Design review of an antibody Fv against endodeoxyribonuclease RusA

The binder covered a surface of RusA made up of the N-terminal helix, the loop that follows it and the edge of the C-terminal strand. All structures and binding effects described here were predicted by computation, and none was measured in a laboratory.

Target sequence: MKEQIKQLPEFNTVKITYTVFFGSKRKIDISNVCSIVDKYFCDALVELGKLPDDNYDYIQEVNYRYGGIDKDNPRVEITLE

Starting design: VH: QVQLVQSGAEVKKPGSSVKVSCKASGGTFSGYIISWVRQAPGQGLEWMGWINTYNGKTNYAQKFQGRVIITADESSNTAYMELNSLKSEDTAVYYCAKHKYILYLTEHAYLETILDIWGQGTMVTVSS VL: DIVLTQTPLSLPVSLGDQASISCRSSQSLLDSNGHTSLHWYLQKPGQSPKLLIYKVSIRASGVPDRFSGSGSGTDFTLKISRVEAEDLGVYFCSQISENYTATFGAGTKLELK

Computed backbone of the complex, before any changes:
């Protein structure tokens, strides 16, 4: 993940959406998954100089979404706008 | 939602220059990459270059290197494209477009980039 | 470096027809992780281009399900199951490299017979 984050441009402000695709119908709260990814991703954005800080001056909207079941490719998609 | 609003149509003589503006409004925009793409009448899309509107970094298509200057004013959320030494073949509609980024976290993380939001276009006519 | 070749350049149709548009890349777009980044844009008459399909087969928001994309490697196809008047315009395939340089196909004009 950090290698891909290095490829991102530098942002002043950003809107972030996390979309979770599960590998099975096992019921897991999307907020539990997204909050963990969100913490790590935002820390990495700041550490790698892609965002000045991760407070509301710079991250103005965060969305957590259910993407459905994808048995072959379970994942989290992080959309930056 | 962010909107990209471009400056009005221009009529220019060969050998002159044109500077087209692209203003972002209605949302957060700082630090995104803005591409400039042109379309000659009846022709396809031709990528010219991009700028990061936060840090001013640019990348130009080889065809336009030395003739195009892309700049940004972060305080006004405006990007500019200047094309010098105009010729009749530079007659085109010039678009700005905002990049959007999708990072996929799977076993093999990768980054996807698309051109999400396009300006309305600016017609530049080069004629004597 | 990458050249995207679209066929046909003009596709006359009647409303209700099925339409198929091809895009061929000069190099495989399949990366080592099994991912392929090929996008389709529609430019309606008098309008700027709009994203239609991204990553080969994913419809952009608001795009009806009569549009579908497919393909792998070097060969990609956009299909419209039943053409409507609002679908007329020029379709472009595109890819954006890791350094954010963009490449477009020459376009396919979908027009009435």
């Amino acid at each position: 993940m950090k290698e891909q984050i290095k490829q991102l441009p530098e942002f002043n402000t950003v809107k972030i959406t996390y979309t979770v695709f599960f590998g099975s119908k096992r019921k897991i709260d999307i907020s539990n998954v997204c909050s963990i990814v969100d913490k790590y991703f935002c820390d990495a954005l700041v550490e790698l100089g892609k965002l000045p800080d991760d407070n509301y001056d710079y991250i103005q909207e965060v969305n957590y979404r259910y993407g459905g079941i994808d048995k072959d490719n379970p994942r989290v998609e992080i959309t930056l706008e | 939602q962010v909107q990209l609003v471009q400056s009005g149509a221009e009529v220019k003589k060969p050998g002159s220059s044109v500077k087209v503006s692209c203003k972002a409004s209605g949302g957060t925009f700082s630090g995104y990459i803005i591409s400039w793409v042109r379309q000659a009448p009846g022709q396809g899309l031709e990528w010219m270059g991009w700028i990061n509107t936060y840090n001013g970094k640019t990348n130009y298509a080889q065809k336009f290197q030395g003739r195009v200057i892309i700049t940004a004013d972060e305080s006004s959320n405006t990007a500019y494209m200047e094309l010098n030494s105009l010729k009749s073949e530079d007659t085109a509609v010039y678009y700005c477009a905002k990049h959007k980024y999708i990072l996929y976290l799977t076993e093999h993380a990768y980054l996807e980039t698309i051109l999400d939001i396009w300006g309305q276009g600016t017609m530049v006519t080069v004629s004597s | 470096d990458i050249v995207l070749t679209q066929t046909p350049l003009s596709l006359p149709v009647s409303l209700g027809d099925q339409a198929s548009i091809s895009c061929r890349s000069s190099q495989s777009l399949l990366d080592s992780n099994g991912h392929t980044s090929l996008h389709w844009y529609l430019q309606k008459p008098g309008q700027s281009p709009k994203l239609l399909i991204y990553k080969v087969s994913i419809r952009a928001s608001g795009v009806p399900d009569r549009f579908s994309g497919s393909g792998s490697g070097t060969d990609f196809t956009l299909k419209i199951s039943r053409v409507e008047a609002e679908d007329l315009g020029v379709y472009f395939c595109s890819q954006i490299s890791e350094n954010y340089t963009a490449t477009f196909g020459a376009g396919t004009k979908l027009e009435l017979k």

Binder residues carry the prefix H: for the heavy chain or L: for the light chain, and target residues have none. Numbering is sequential along each chain and follows no antibody scheme.

At the start, CDR-H3 ran alongside the target strand, with backbone hydrogen bonds from H:Y101 to L80, H:L103 to I78 and H:L105 to V76. It then returned past the helix at Q4, Q7 and L8. CDR-H1 and CDR-H2 covered the loop from P9 to N12, and CDR-L3 reached Q7 and P9. Each step was made on the best design so far, called the working design, and compared with it.

Step 1. H:G31->P left the prediction essentially unchanged. The CDR-H1 glycine had only grazed the loop from P9 to N12, and proline made no lasting contact. Elsewhere, H:L103 lost its packing on M1. The compact ring seemed to be tolerated without adding anything, and the starting design stayed in place.

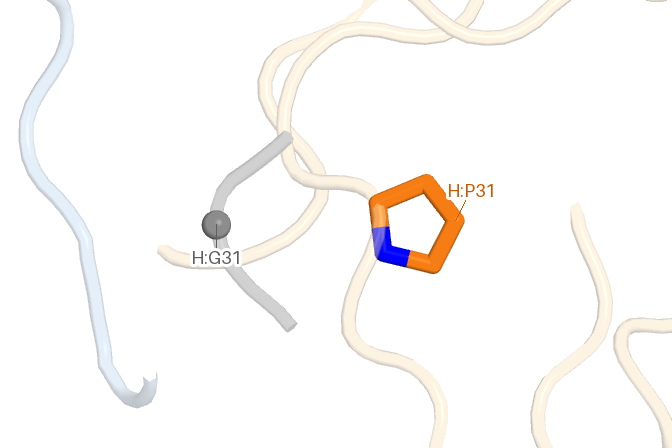
H:G31->P, with the old binder laid onto the new pose and no target residue near enough to draw; close-ups show the old side chain in gray, the new one in orange and target residues in blue. Dashes in these pictures mark polar contacts in a single prediction; some don't hold up in repeat predictions, and the text doesn't count them.

Step 2. H:G31->I with H:L111->N gave a poorer predicted binder. Isoleucine found no stable contact, while the asparagine in CDR-H3 lay against Q4 and gave up leucine's packing on Q7 and L8. H:L103 shifted from M1 and I78 to L8 and L80, H:A109 lost its hydrogen bond to Q4, and H:Y32 gained one to the T13 backbone. Removing nonpolar cover from L8 was a plausible cost, though either mutation could have been responsible.

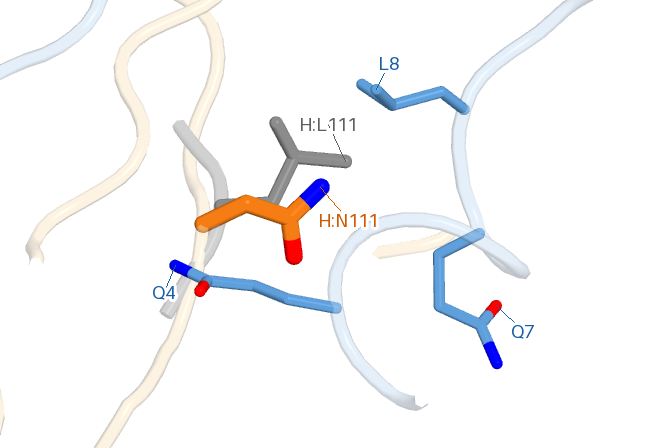
H:L111->N with target residues Q4, Q7 and L8.

Step 3. With H:N52->D and H:Y110->E, the modelled interface deteriorated. Both positions were peripheral: H:52 in CDR-H2 went from brushing P9 and E10 to brushing only P9, and H:110 in CDR-H3 stayed in faint contact with Q4. L:Y100 lost its packing on P9, while L:Y54 gained a hydrogen bond to E77. Added negative charge near E10 may have been unfavorable, but the two mutations were not separated.

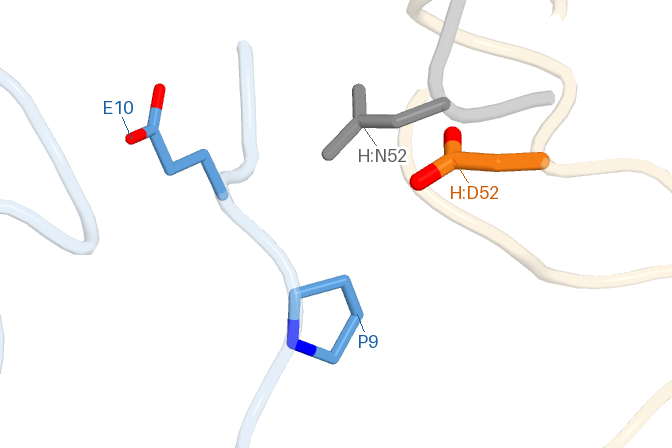
H:N52->D with target residues P9 and E10.

Step 4. H:G31->L came out far behind in the prediction. The complex no longer had a reliable pose, so no new contacts could be read. Glycine had sat close to the target loop, and the likely inference was that this spot could accept a compact proline but not a projecting leucine.

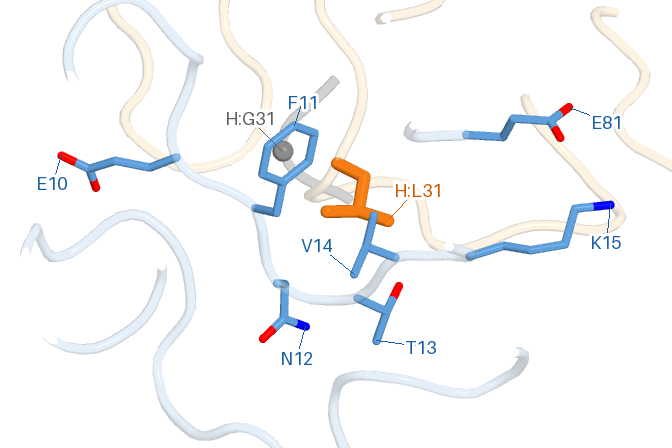
H:G31->L, with the variant laid onto the earlier design's pose, beside target residues E10 to K15 and E81.

Step 5. H:N55->D together with H:I102->V made no clear difference to the prediction. In CDR-H2, aspartate lost the asparagine's fleeting contact with E10. In CDR-H3, valine skimmed E77, I78 and T79 just as isoleucine had. Little changed at the interface, and the pair was not kept.

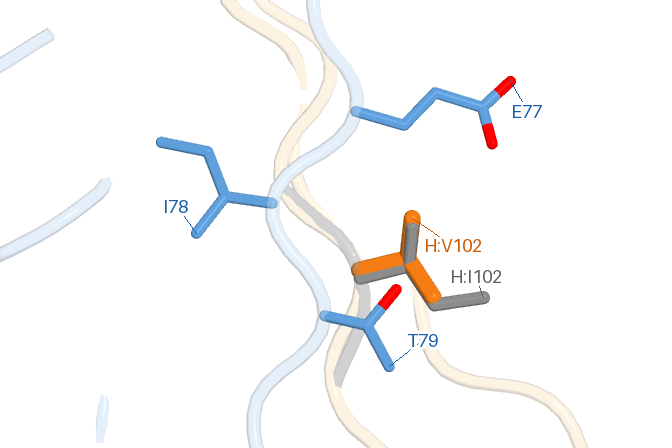
H:I102->V with target residues E77, I78 and T79.

Step 6. The predicted effect of H:N52->Y was strongly negative. Asparagine had rested lightly against P9 and E10, whereas the tyrosine variant could not be placed on the target with confidence. A large ring probably did not fit between CDR-H2 and the target loop.

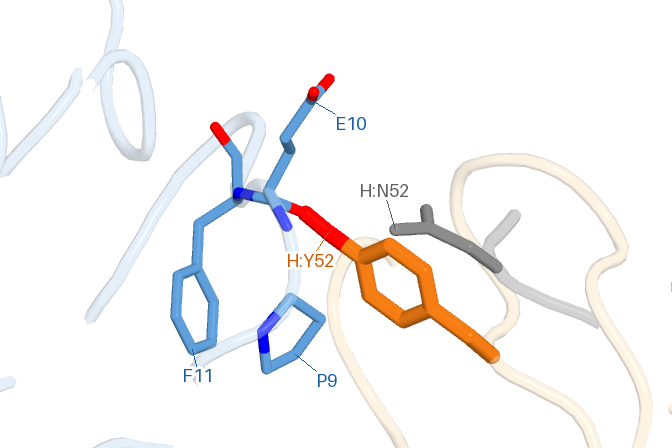
H:N52->Y with target residues P9, E10 and F11.

Step 7. H:Y101->F produced a better predicted binder. Like tyrosine, phenylalanine packed against L8, P9, F11 and L80 and kept the backbone hydrogen bond with L80. The contacts alone therefore did not explain the gain. These neighbors were all nonpolar, however, and burying a hydroxyl without a partner costs energy, which may have favored the plain ring. This variant became the working design.

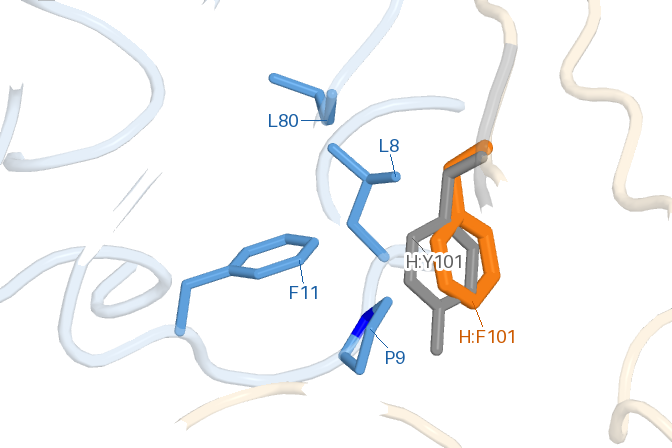
H:Y101->F with target residues L8, P9, F11 and L80.

Step 8. H:I102->H fell behind the working design in the prediction. Isoleucine had by now been packing against E77, while histidine leaned on T79 and hydrogen-bonded to it. The new bond evidently did not compensate. Side chains branched at the beta carbon favor an extended backbone, so isoleucine may have better supported the pairing with the target strand.

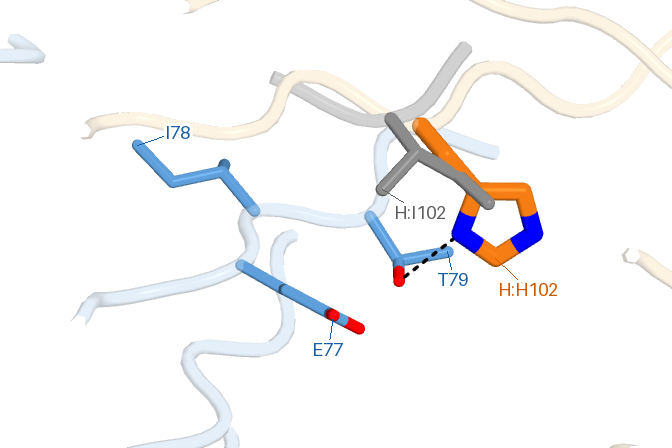
H:I102->H with target residues E77, I78 and T79.

Step 9. The modelled interface improved with H:T106->G. Threonine had packed against R75, whereas glycine only grazed P74 and R75, and H:L105 lost its packing on V76. Lost contacts offered no explanation for a gain. Glycine may instead have eased the bend where CDR-H3 left the target strand. The mutation joined H:F101 in the working design.

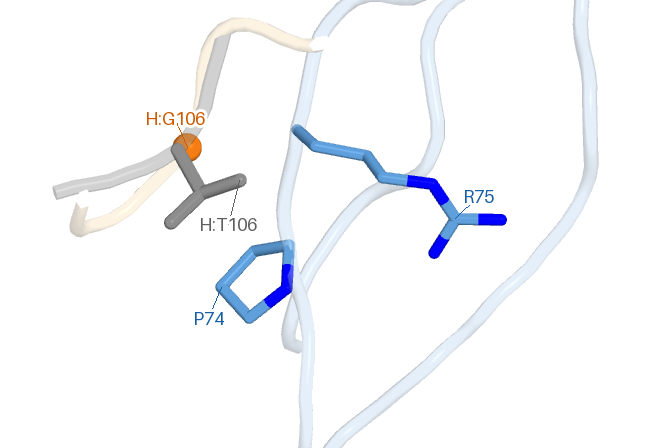
H:T106->G with target residues P74 and R75.

Step 10. H:I102->D with H:L105->G was a much poorer predicted binder. Aspartate exchanged packing on E77 for a hydrogen bond to T79. Glycine lost leucine's packing on M1 and I78, and its backbone bonded to M1 instead of V76. The contacts of H:L103 with M1 and H:Y104 with E77 also went, as did the hydrogen bond from H:A109 to Q4. This suggested a broad loosening of CDR-H3, to which both an acid near E77 and the missing leucine could have contributed.

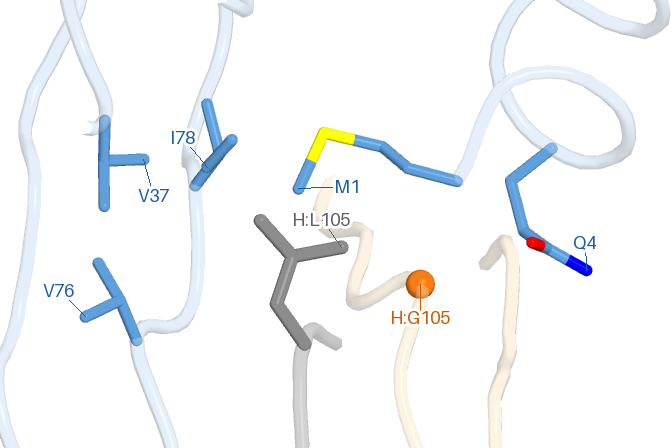
H:L105->G with target residues M1, Q4, V37, V76 and I78.

Step 11. H:I102->L had a negative predicted effect. Leucine packed on T79 in place of E77, echoing the shift seen with histidine. Since leucine and isoleucine are the same size and similarly nonpolar, the result pointed to shape, and again to branching at the beta carbon.

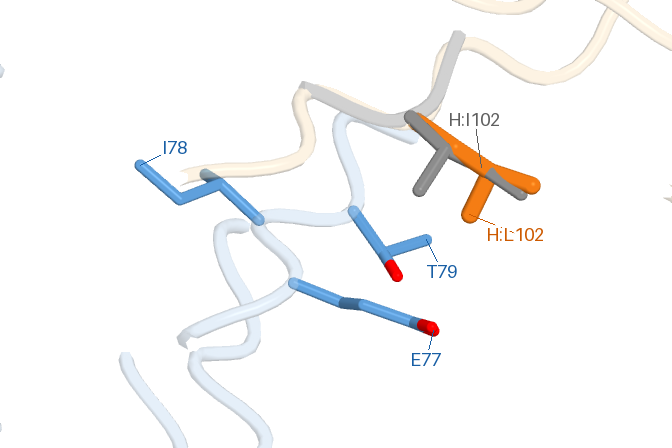
H:I102->L with target residues E77, I78 and T79.

Step 12. After H:I33->W, the modelled interface deteriorated. The CDR-H1 isoleucine had packed against P9, which tryptophan hardly reached despite its size. H:Y54 lost its packing on F11 and N12, and H:N52 lost a hydrogen bond that it had been making to the E10 backbone. The bulky ring may have pushed neighboring CDR-H2 away from the target loop.

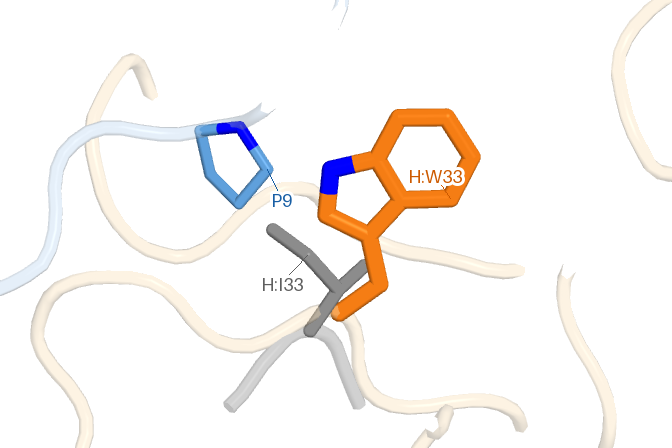
H:I33->W with target residue P9.

Step 13. L:Y100->K came out behind in the prediction. Lysine preserved this CDR-L3 position's hydrogen bond to the Q7 backbone but lost the packing on P9. Aromatic rings stack well against proline, and a flexible, charged chain was probably a poor substitute.

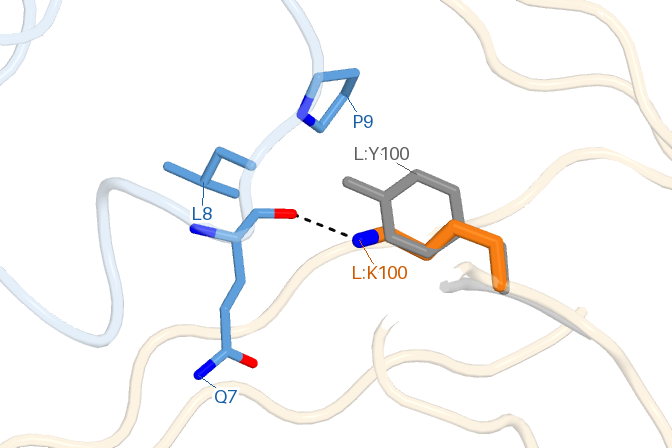
L:Y100->K with target residues Q7, L8 and P9.

Step 14. H:L105->I was about level with the working design in the prediction. Isoleucine reproduced both the packing on M1 and I78 and the backbone hydrogen bond with V76. This nonpolar patch appeared to accept either shape, and leucine was retained.

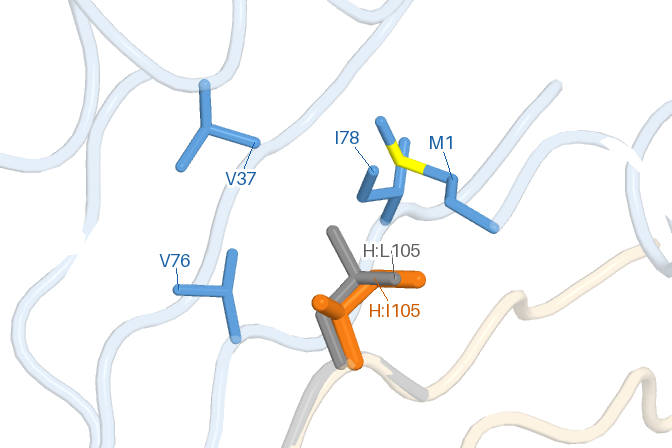
H:L105->I with target residues M1, V37, V76 and I78.

Step 15. H:G31->I combined with H:I33->T made a poorer predicted binder. Glycine's light touch on E10 and F11 disappeared, with no lasting contact from the new isoleucine. At H:33, the smaller and more polar threonine only skimmed P9. Crowding at H:31 and weaker cover of P9 both fitted earlier steps, but their shares could not be told apart.

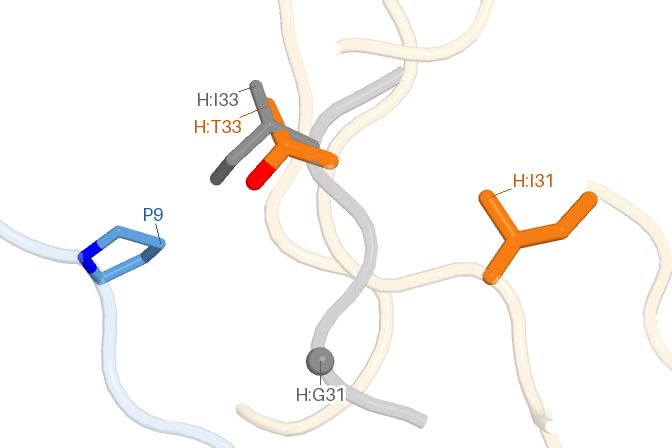
H:G31->I and H:I33->T, with the old binder laid onto the new pose, beside target residue P9.

Step 16. The predicted effect of H:L111->F was roughly neutral. Phenylalanine kept the packing on Q7 and L8 and added Q4. Meanwhile, H:L103 moved from M1, F41 and I78 to I5 and L8. The larger ring seemed to redistribute the packing without a net benefit, and it was not adopted.

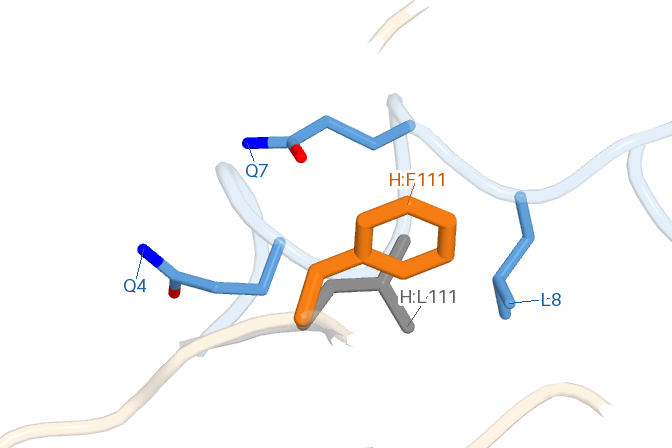
H:L111->F with target residues Q4, Q7 and L8.

Step 17. H:I102->V with H:A109->N came out ahead in the prediction. Valine kept the beta branch but only brushed E77, I78 and T79, where isoleucine had packed on E77. Asparagine retained alanine's backbone hydrogen bond to Q4 and its packing there. The contacts did not reveal the source of the gain. Valine had been part of a neutral pair in step 5, but on a different background, so neither mutation could be credited alone. Both entered the working design.

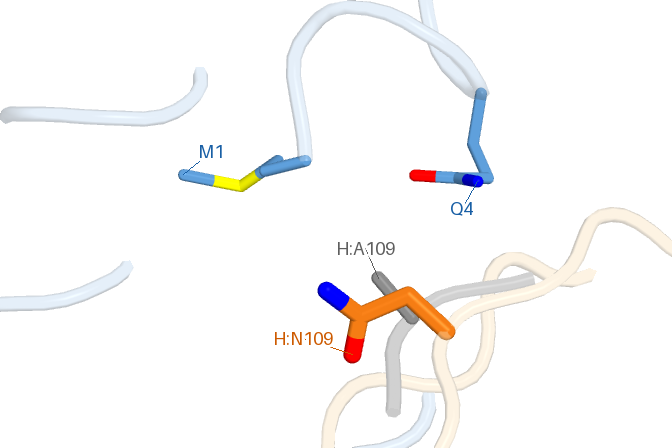
H:A109->N with target residues M1 and Q4.

Step 18. With H:Y54->F and H:G106->R, the modelled interface deteriorated sharply. The CDR-H2 phenylalanine packed on E10, F11 and N12 as tyrosine had. Arginine lost glycine's light contact with P74 and R75 and merely brushed N73, while H:L105 regained packing on V76. A long cationic chain in the bend near R75 was the more obvious suspect, given step 9, but a cost from losing the tyrosine hydroxyl could not be excluded.

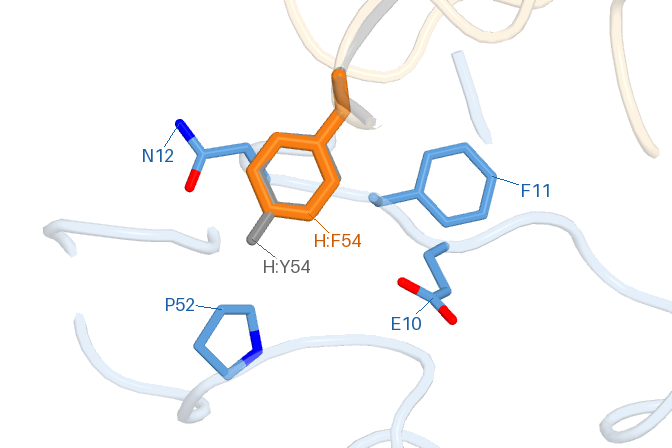
H:Y54->F with target residues E10, F11, N12 and P52.

The best design overall was the one from step 17, carrying H:Y101->F, H:I102->V, H:T106->G and H:A109->N. It was a far better predicted binder than the starting design, and its interface was modelled with confidence.

Final design: VH: QVQLVQSGAEVKKPGSSVKVSCKASGGTFSGYIISWVRQAPGQGLEWMGWINTYNGKTNYAQKFQGRVIITADESSNTAYMELNSLKSEDTAVYYCAKHKFVLYLGEHNYLETILDIWGQGTMVTVSS VL: DIVLTQTPLSLPVSLGDQASISCRSSQSLLDSNGHTSLHWYLQKPGQSPKLLIYKVSIRASGVPDRFSGSGSGTDFTLKISRVEAEDLGVYFCSQISENYTATFGAGTKLELK

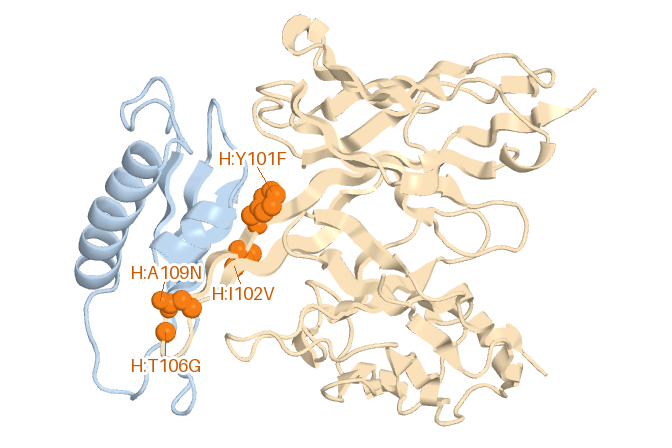
The whole final complex, with the target in pale blue, the binder in pale orange and the side chains that differ from the start as orange spheres.

The predictions favored a binder whose CDR-H3 paired with the target strand through backbone hydrogen bonds at V76, I78 and L80, and filled the adjoining nonpolar surface. That meant phenylalanine at H:101 against L8 and P9, leucine or isoleucine at H:105 against M1 and I78, and leucine or phenylalanine at H:111 against Q7 and L8. H:L103 on Q4, F41 and I78, and H:Y104 on E77, also belonged to this interface, though neither was varied. The best model had a beta-branched nonpolar residue at H:102, glycine at H:106 and asparagine at H:109, whose backbone bonded to Q4.

On the target loop, the predictions favored H:I33 and L:Y100 around P9, with H:Y54 across E10 to N12 and with H:N52 and H:N55 hydrogen-bonded to E10. They argued against bulk at H:31, H:33 and H:52, histidine or leucine at H:102, and lysine at L:100. With less certainty, because these came only in pairs, they also disfavored acids at H:52, H:102 and H:110, threonine at H:33, phenylalanine at H:54, arginine at H:106, and loss of the nonpolar side chain at H:105 or H:111.